The target was a TPM domain-containing protein from Bacteria candidate phyla.

Target sequence: MKVTPENILTEQEKIMLQAGINTAESRTTGRIRVHIEKKAGRDPFERARAVFETYSLNNSTDKNCVLLYISTADRKFVVFADDGINGKVPEGFWKHVSDSVTGKLKEGQFSIGLTAAVNLTGSMLADFFPAISINEAAQ

Starting nanobody, numbered sequentially along the chain: QVQLVESGGGLVQAGGSLRLSCAASGSIGVIRAVGWYRQAPGKQRELVAAIFSSGDTLYADSVKGRFTLSRDNAKNTVYLQMNSLKPEDTAVYYCNVIARPEYWGQGTQVTVSS

Co-folded model of the target and the binder:
Amino acid sequence: MKVTPENILTEQEKIMLQAGINTAESRTTGRIRVHIEKKAGRDPFERARAVFETYSLNNSTDKNCVLLYISTADRKFVVFADDGINGKVPEGFWKHVSDSVTGKLKEGQFSIGLTAAVNLTGSMLADFFPAISINEAAQ
Amino acid sequence: QVQLVESGGGLVQAGGSLRLSCAASGSIGVIRAVGWYRQAPGKQRELVAAIFSSGDTLYADSVKGRFTLSRDNAKNTVYLQMNSLKPEDTAVYYCNVIARPEYWGQGTQVTVSS
């Protein structure tokens, strides 16, 4: 069966993924968006940037939104994170996230990989941009 | 001011194990994401493993399956259990808070002999 944006996740998997996103976002001031489409074109990173801007994710006060971008026909996964995040993450962090997704996709376990990516991204956001500020908690 | 102090390094034969500790000195309110890094002579410091306040972990491919992170919140300490050590794991190992860069400590030397 050809993998398409419409069939890469079952309805139950979409529900579980959205629940994971909601849980992650409840612990942070940041946002996580998952975008799945068929083709990225010549440059998947530039396509992800365009999608990021189309969703207005670049308009956050703390520059702390993340797009998890998938093109199904190209079998590409791109993490596009705003400047507030990229100034804090260590070198190699997004490679680890990306490898989690692409490794599971190759095993036919895309939902597991994407859920893991959401959870890890959410854990990072909760630590970097907690819903309750560390400075306020440390008063 | 918070300082993270590494310990537990040493000399071990290939195939052996070591457990590194990363302990907070001073007063801190909440331990955030902690990363273990390593730097071999002539190479750049690289992230080896990270543990978030949630307990979620991340490992570099080169150590996955061999290294295990854990956290003891009561002691403000993160542990790196290193099993099946290889000569290429030889490096100075450092821990640091990922989201708010602190001073790098002295590190702890791990030497794996063949």
């Amino acid at each position: 069966m050809k993998v398409t944006p419409e069939n890469i996740l079952t309805e139950q998997e979409k529900i579980m993924l959205q629940a994971g996103i909601n849980t992650a976002e409840s612990r942070t001031t940041g946002r996580i968006r998952v975008h799945i489409e068929k083709k990225a074109g010549r440059d998947p990173f530039e396509r992800a940037r365009a999608v990021f801007e189309t969703y207005s994710l670049n308009n956050s006060t703390d520059k702390n939104c993340v797009l998890l971008y998938i093109s199904t026909a190209d079998r590409k996964f791109v993490v596009f994170a705003d400047d507030g995040i990229n100034g804090k993450v260590p070198e190699g962090f997004w490679k680890h996230v990306s490898d989690s997704v692409t490794g599971k996709l190759k095993e036919g376990q895309f939902s597991i990989g994407l859920t893991a990516a959401v959870n890890l991204t959410g854990s990072m956001l909760a630590d970097f941009f907690p819903a309750i500020s560390i400075n306020e908690a440390a008063q | 001011q918070v300082q993270l102090v590494e310990s537990g390094g040493g000399l071990v034969q290939a195939g052996g194990s070591l457990r590194l500790s990363c302990a907070a000195s001073g007063s801190i309110g909440v331990i955030r994401a902690v990363g273990w890094y390593r730097q071999a002579p002539g190479k750049q410091r690289e992230l080896v493993a990270a543990i978030f306040s949630s307990g979620d972990t991340l490992y570099a491919d080169s150590v996955k399956g061999r290294f295990t992170l854990s956290r003891d919140n009561a002691k403000n300490t993160v542990y790196l259990q290193m099993n099946s050590l290889k000569p290429e794991d030889t490096a100075v190992y450092y821990c640091n808070v990922i989201a708010r860069p602190e001073y790098w400590g002295q590190g702890t030397q791990v030497t794996v002999s063949s």

All structures and binding outcomes here were predictions, untested by experiment.

## Mutant 1

The nanobody received Arg32→Tyr + Ala33→Ser + Leu58→Val. Arg32 and the backbone of Ala33 had hydrogen-bonded to the target's Asp127, while Leu58 lay against its His96 and Leu120. Computed binding went down sharply, and the starting design remained the current lead. No reliable binding geometry emerged, possibly because two parts of the interface were disturbed at once.

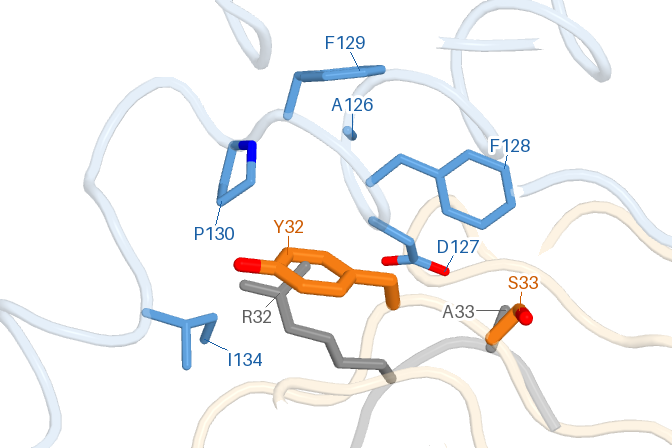
Arg32→Tyr + Ala33→Ser overlaid on the earlier pose near target Asp127 and Phe128, with old side chains gray, new ones orange and target residues blue. Here and below, any dashes link polar atoms that lie close in one sampled model; the text goes by what most predictions agree on, which may be fewer bonds.

## Mutant 2

In Val30→Arg + Arg32→Phe + Phe52→Leu, only Val30 had lacked a steady partner. Arg32 had bonded to the target's Asp127 backbone, and Phe52 had covered its Phe93, Ser123, Met124 and Asp127. Predicted affinity fell steeply. The complex could not be modelled with confidence; leucine may have covered too little of this patch, and phenylalanine could not replace arginine's hydrogen bond.

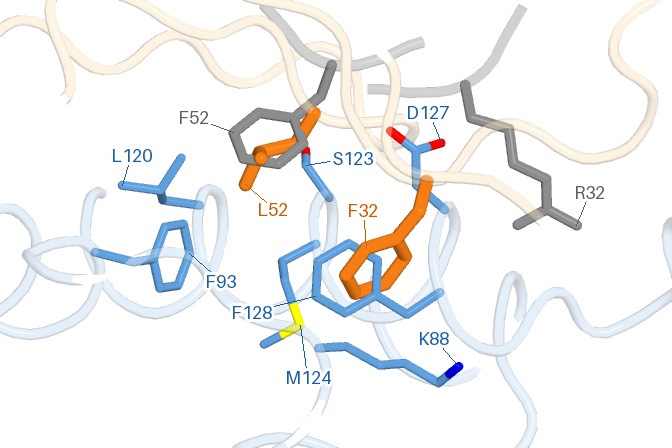
Arg32→Phe + Phe52→Leu overlaid on the earlier pose near target Phe93, Met124 and Asp127.

## Mutant 3

Asp56→His + Leu58→Glu altered CDR2, where Asp56 had hydrogen-bonded to the target's Ser123 and Leu58 had touched its His96 and Leu120. Computed binding dropped far below the current lead's. The pose was uncertain, but placing a carboxylate beside the target's leucine was plausibly costly.

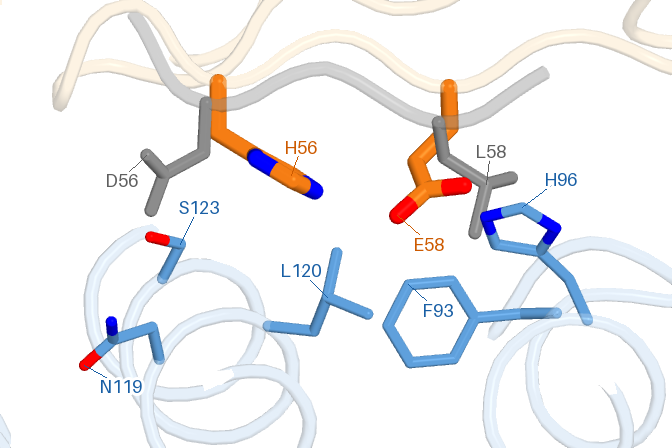
Asp56→His + Leu58→Glu near target His96, Leu120 and Ser123.

## Mutant 4

Ala33→Val + Leu58→Gly enlarged a residue beside the target's Asp127 and removed the side chain meeting its His96 and Leu120. Predicted affinity fell heavily, with no dependable pose. Glycine probably left a nonpolar surface uncovered, though valine's effect could not be separated.

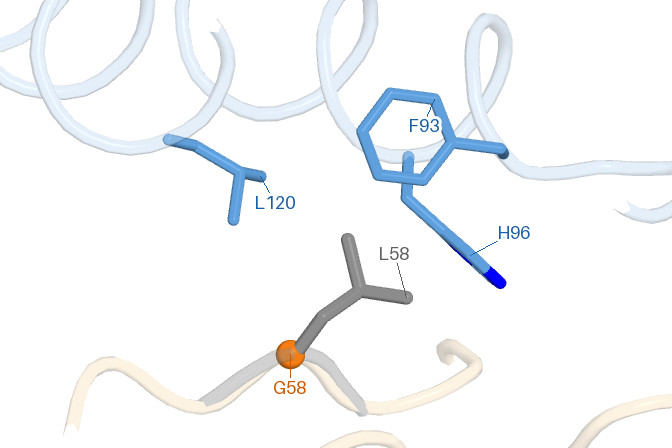
Leu58→Gly overlaid on the earlier pose near target Phe93, His96 and Leu120.

## Mutant 5

Ser53→His + Arg100→Lys replaced a serine that bonded to the target's Asp127 through both backbone and side chain, and an arginine without a steady contact. Computed binding went down, and the nanobody's placement became unclear. A bulky ring may have been unable to reproduce the hydroxyl's short reach to the aspartate.

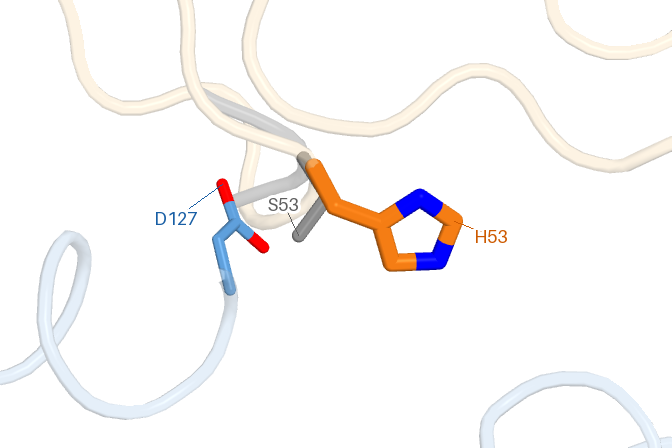
Ser53→His beside target Asp127.

## Mutant 6

Arg32→Lys + Leu58→Gly changed the residue bonded to the target's Asp127 backbone and the one resting on its His96 and Leu120. A large fall in predicted affinity followed, again without a trustworthy pose. Lysine preserved the charge, so suspicion fell on the glycine shared with mutant 4.

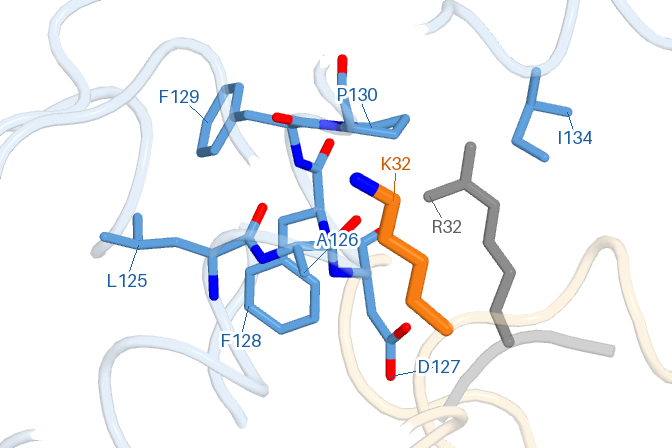
Arg32→Lys overlaid on the earlier pose near target Asp127 and Phe128.

## Mutant 7

Asp56→Leu + Leu58→Phe + Arg100→Gly involved the partner of the target's Ser123, the partner of its His96 and Leu120, and an unengaged arginine. Computed binding went down greatly, and no settled complex was found. Leucine could not accept Asp56's hydrogen bond, and position 58 may have needed a particular shape as well as nonpolar character.

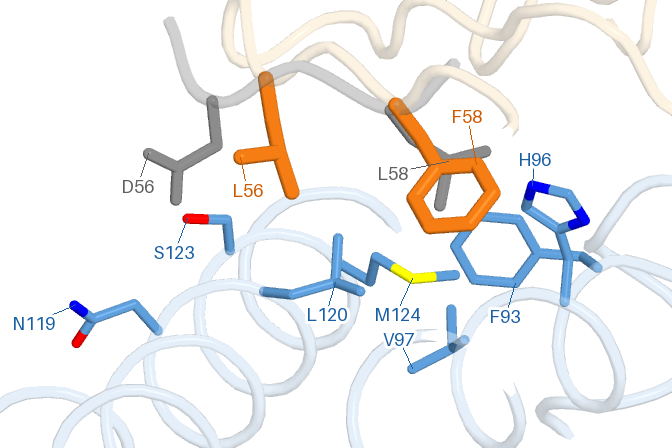
Asp56→Leu + Leu58→Phe near target His96, Leu120 and Ser123.

## Mutant 8

Val30→Phe + Ser53→Tyr + Ile98→Tyr introduced a ring into each CDR. Val30 had no steady partner, Ser53 had bonded to the target's Asp127, and Ile98 had rested against its Pro90 and Phe128. Predicted affinity fell sharply. The geometry remained unresolved, although crowding at either contact site was a reasonable explanation.

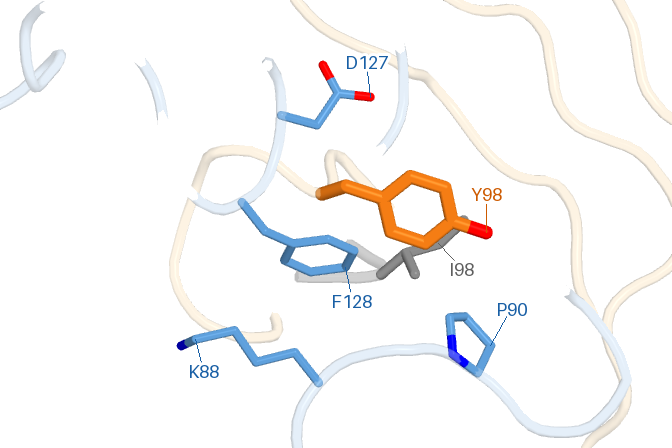
Ile98→Tyr near target Pro90 and Phe128.

## Mutant 9

Of the residues changed in Val30→Ser + Arg32→Lys + Glu102→Arg, only Arg32 had held a steady contact, with the target's Asp127 backbone. Computed binding went up, and this mutant became the current lead.

Lys32 only grazed Asp127, and Ser30 and Arg102 found no lasting partners. The nanobody's unchanged Arg100, however, now lay against the target's Lys88, their backbones hydrogen-bonded. A shift in CDR3 may have helped, but no single mutation could be credited.

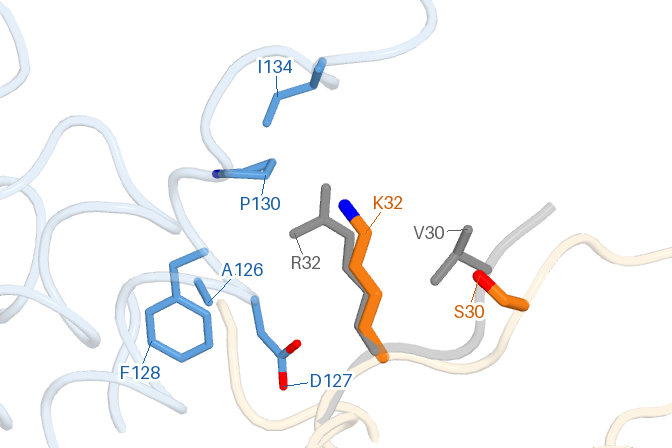
Val30→Ser + Arg32→Lys near target Asp127, Phe128 and Pro130.

## Mutant 10

Next came Phe52→Ile + Ser53→Ala + Tyr59→Trp. Phe52 had spanned the target's Phe93, Leu120, Ser123, Met124 and Asp127; Ser53 had bonded to Asp127; and Tyr59 had brushed the target's His96. Predicted affinity fell a long way, leaving no credible pose. Losing a broad ring and the neighboring hydroxyl together probably undermined the center of the interface.

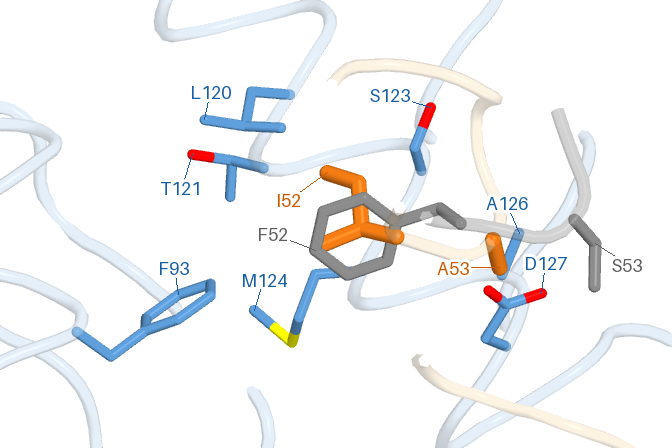
Phe52→Ile + Ser53→Ala overlaid on the earlier pose near target Phe93, Met124 and Asp127.

## Mutant 11

Gly29→His + Arg100→Asp changed an unengaged glycine and the arginine whose backbone bond to the target's Lys88 came with two positive charges close together. Predicted affinity rose, and both mutations were carried forward.

His29 made no steady contact, and Asp100 met Lys88 only lightly. Relief of charge repulsion may have outweighed the lost bond. That would fit the lack of improvement in mutant 5, which kept a positive charge here, although neither comparison isolated the position.

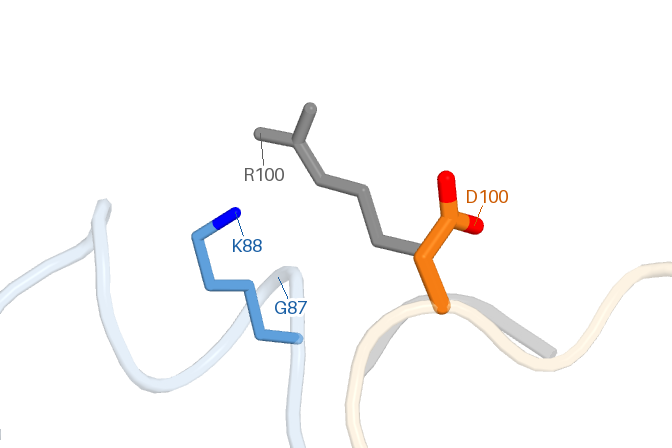
Arg100→Asp near target Gly87 and Lys88.

## Mutant 12

In Ala33→Val + Val34→Thr + Tyr59→Ile, Ala33 had touched the target's Asp127 and bonded to it through the backbone. Val34 had no steady partner, and Tyr59 had skimmed the target's His96. Computed binding went up substantially, making this the current lead.

Val33 and Lys32 now lay against the target's Phe128, and framework Tyr37 moved from its Pro90 to Glu91, hydrogen-bonding to that backbone. Thr34 stayed unengaged, and Ile59 remained marginal. Hydrogen bonds from the nanobody's Ala33, Leu47 and Ser54 were lost. Better coverage of Phe128 and a reseated framework may have more than compensated. Val33 had also appeared in mutant 4, which further implicated the glycine there.

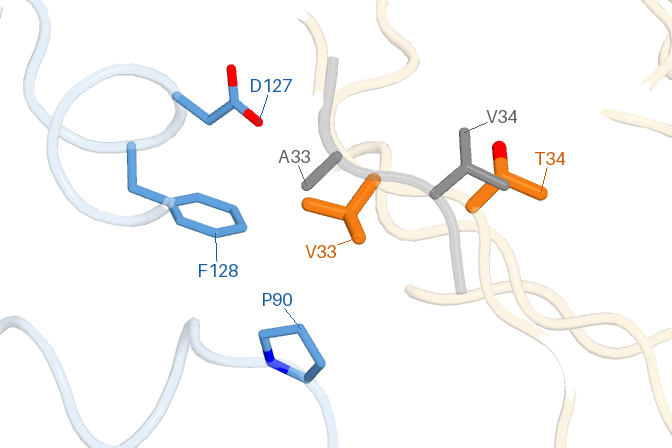
Ala33→Val + Val34→Thr near target Pro90, Asp127 and Phe128.

## Mutant 13

Lys32→Phe + Ile98→Phe replaced two residues touching the target's Phe128. Lys32 had by now also bonded to its Asp127 backbone, and Ile98 reached its Pro90. Predicted affinity fell markedly, and the pose could not be established. The rings may have crowded Phe128 while sacrificing lysine's hydrogen bond.

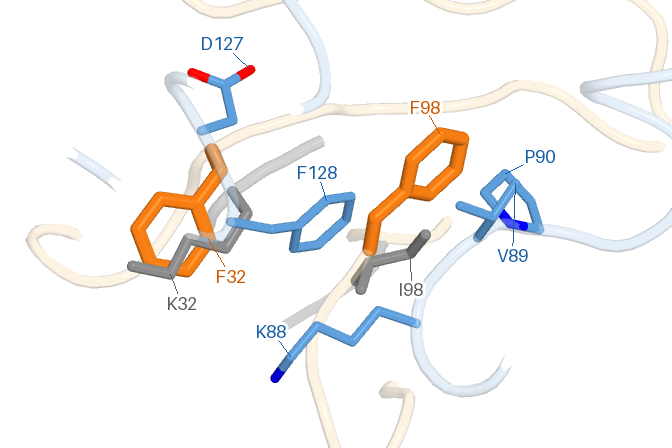
Lys32→Phe + Ile98→Phe near target Pro90, Asp127 and Phe128.

## Mutant 14

Phe52→Ile + Ile98→Phe + Arg102→His altered the residues covering the target's Phe93–Met124 patch and its Pro90 and Phe128. It also replaced Arg102, which in the current lead hydrogen-bonded to the backbone of the target's Gly87, Lys88 and Val89. Computed binding went far down, without a convincing complex. Histidine probably lacked arginine's reach, and both other mutations had already accompanied losses.

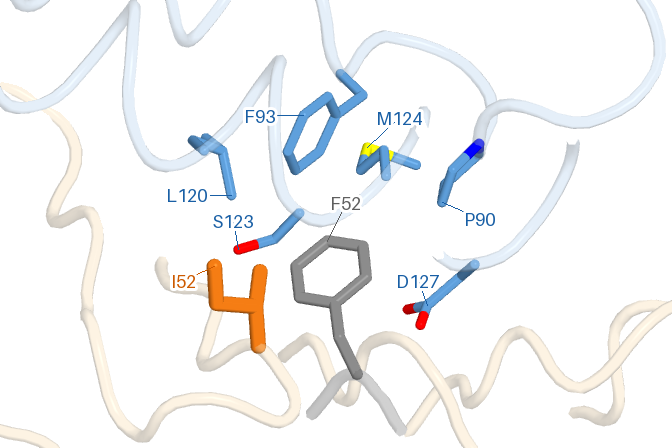
Phe52→Ile near target Phe93, Leu120 and Met124.

## Mutant 15

Lys32→Gly + Val33→Met + Leu58→Val changed two CDR1 residues meeting the target's Asp127 and Phe128, and the leucine touching its Phe93, His96 and Leu120. The fall in predicted affinity was large.

Met33 kept the Phe128 contact and gained a backbone bond to Asp127, but Gly32 hardly reached that aspartate, and Val58 lost Leu120. The nanobody's Tyr37 and Arg45 also released the target's Glu91, ending a hydrogen bond and a salt bridge. Shorter side chains may have let the nanobody shift, and new contacts from its Ser54 and Ala99 did not compensate.

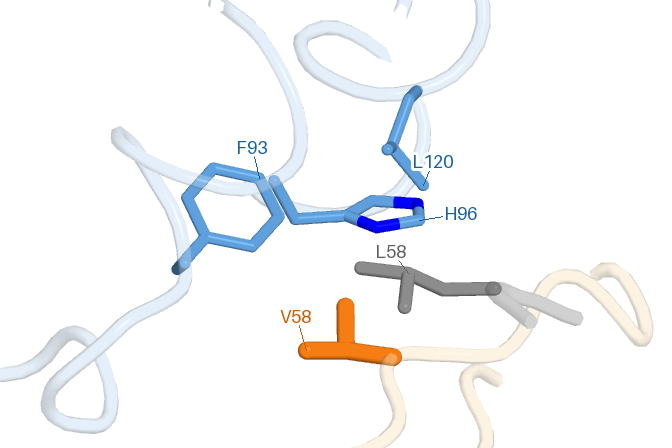
Leu58→Val near target Phe93, His96 and Leu120.

## Mutant 16

Ser53→Asn + Ile59→Asn + Arg102→Trp replaced a hydrogen-bonding partner of the target's Asp127, a marginal neighbor of its His96, and the arginine holding its Gly87–Val89 backbone. Computed binding went down steeply, and the arrangement was indeterminate. Tryptophan could hardly reproduce arginine's spread of hydrogen-bond donors, and even polar asparagine may have fitted poorly at position 53.

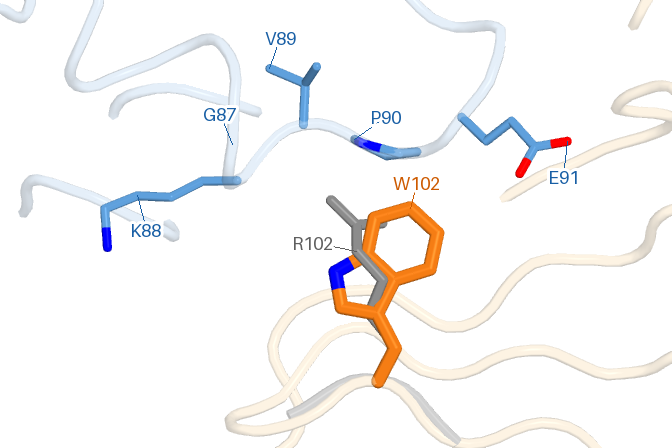
Arg102→Trp overlaid on the earlier pose near target Gly87, Lys88 and Val89.

## Mutant 17

Asp56→Leu + Ile98→Arg exchanged the partner of the target's Ser123 and the residue against its Pro90 and Phe128. Predicted affinity fell far below the current lead's. No pose was secure, but the chemistry looked mismatched at both sites: a hydrocarbon facing a hydroxyl, and a charge facing nonpolar rings.

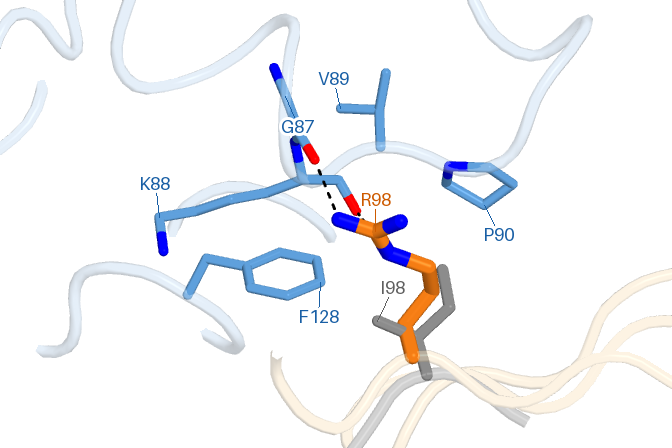
Ile98→Arg near target Pro90 and Phe128.

## Mutant 18

In Ser54→Tyr + Ile98→Met + Arg102→Met, Ser54 had lightly touched the target's Arg27, Ser123 and Asp127. Ile98 had met its Pro90 and Phe128, and Arg102 its Gly87–Val89 backbone. Computed binding went down strongly.

Tyr54 reached the target's Arg27 and Ala126, Met98 kept isoleucine's partners, and Asp100 formed a salt bridge with the target's Lys88. Met102, however, held nothing steadily, and the nanobody's Lys32 and Arg45 lost the target's Phe128 and Glu91, respectively. These losses, including arginine's backbone bonds, probably outweighed the gains.

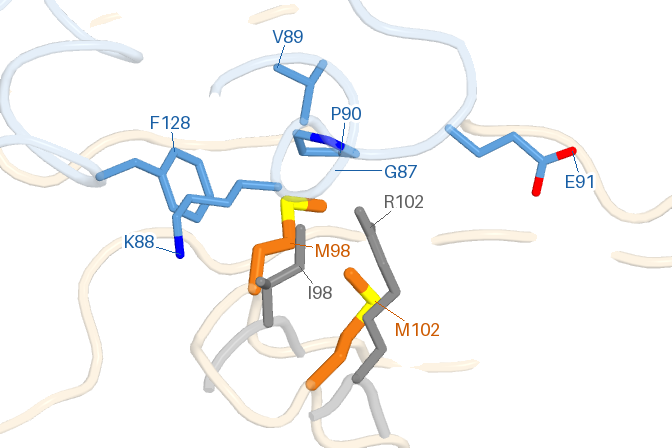
Ile98→Met + Arg102→Met near target Lys88, Pro90 and Phe128.

## What the predictions favored

Mutant 12 was the best design overall, with a confidently modelled interface and far higher predicted affinity than the start. It carried Gly29→His + Val30→Ser + Arg32→Lys + Ala33→Val + Val34→Thr + Tyr59→Ile + Arg100→Asp + Glu102→Arg.

Final sequence: QVQLVESGGGLVQAGGSLRLSCAASGSIHSIKVTGWYRQAPGKQRELVAAIFSSGDTLIADSVKGRFTLSRDNAKNTVYLQMNSLKPEDTAVYYCNVIADPRYWGQGTQVTVSS

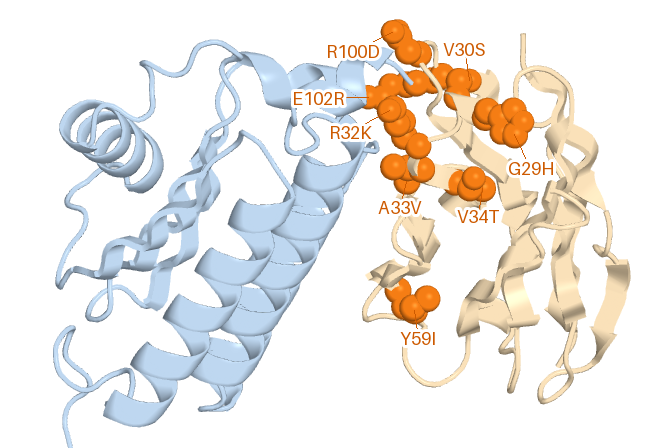
The final complex, with the target pale blue, the nanobody pale orange and side chains differing from the start as orange spheres.

Because mutations always came in groups, preferences at individual positions remained inferences. The predictions favored a closely fitted nonpolar core: the nanobody's Phe52 and Leu58 on the target's helical surface around Phe93, Leu120 and Met124, with compact, branched Val33 and Ile98 against its Phe128.

Around this core, they favored specific polar partners. The target's Asp127 was served by a long, basic side chain at nanobody position 32 and a small hydroxyl at 53, and its Ser123 by Asp56. Its Gly87–Val89 backbone was held by Arg102, and its Glu91 by framework Tyr37 and Arg45, neither of which was varied. Aspartate was preferred to a positive charge at position 100, near the target's Lys88.

The changes to avoid, according to the predictions, were aromatic rings at nanobody positions 32, 53 and 98, smaller side chains at 52 and 58, charges in the nonpolar core, and removal of the hydrogen-bonding groups at 53, 56 and 102.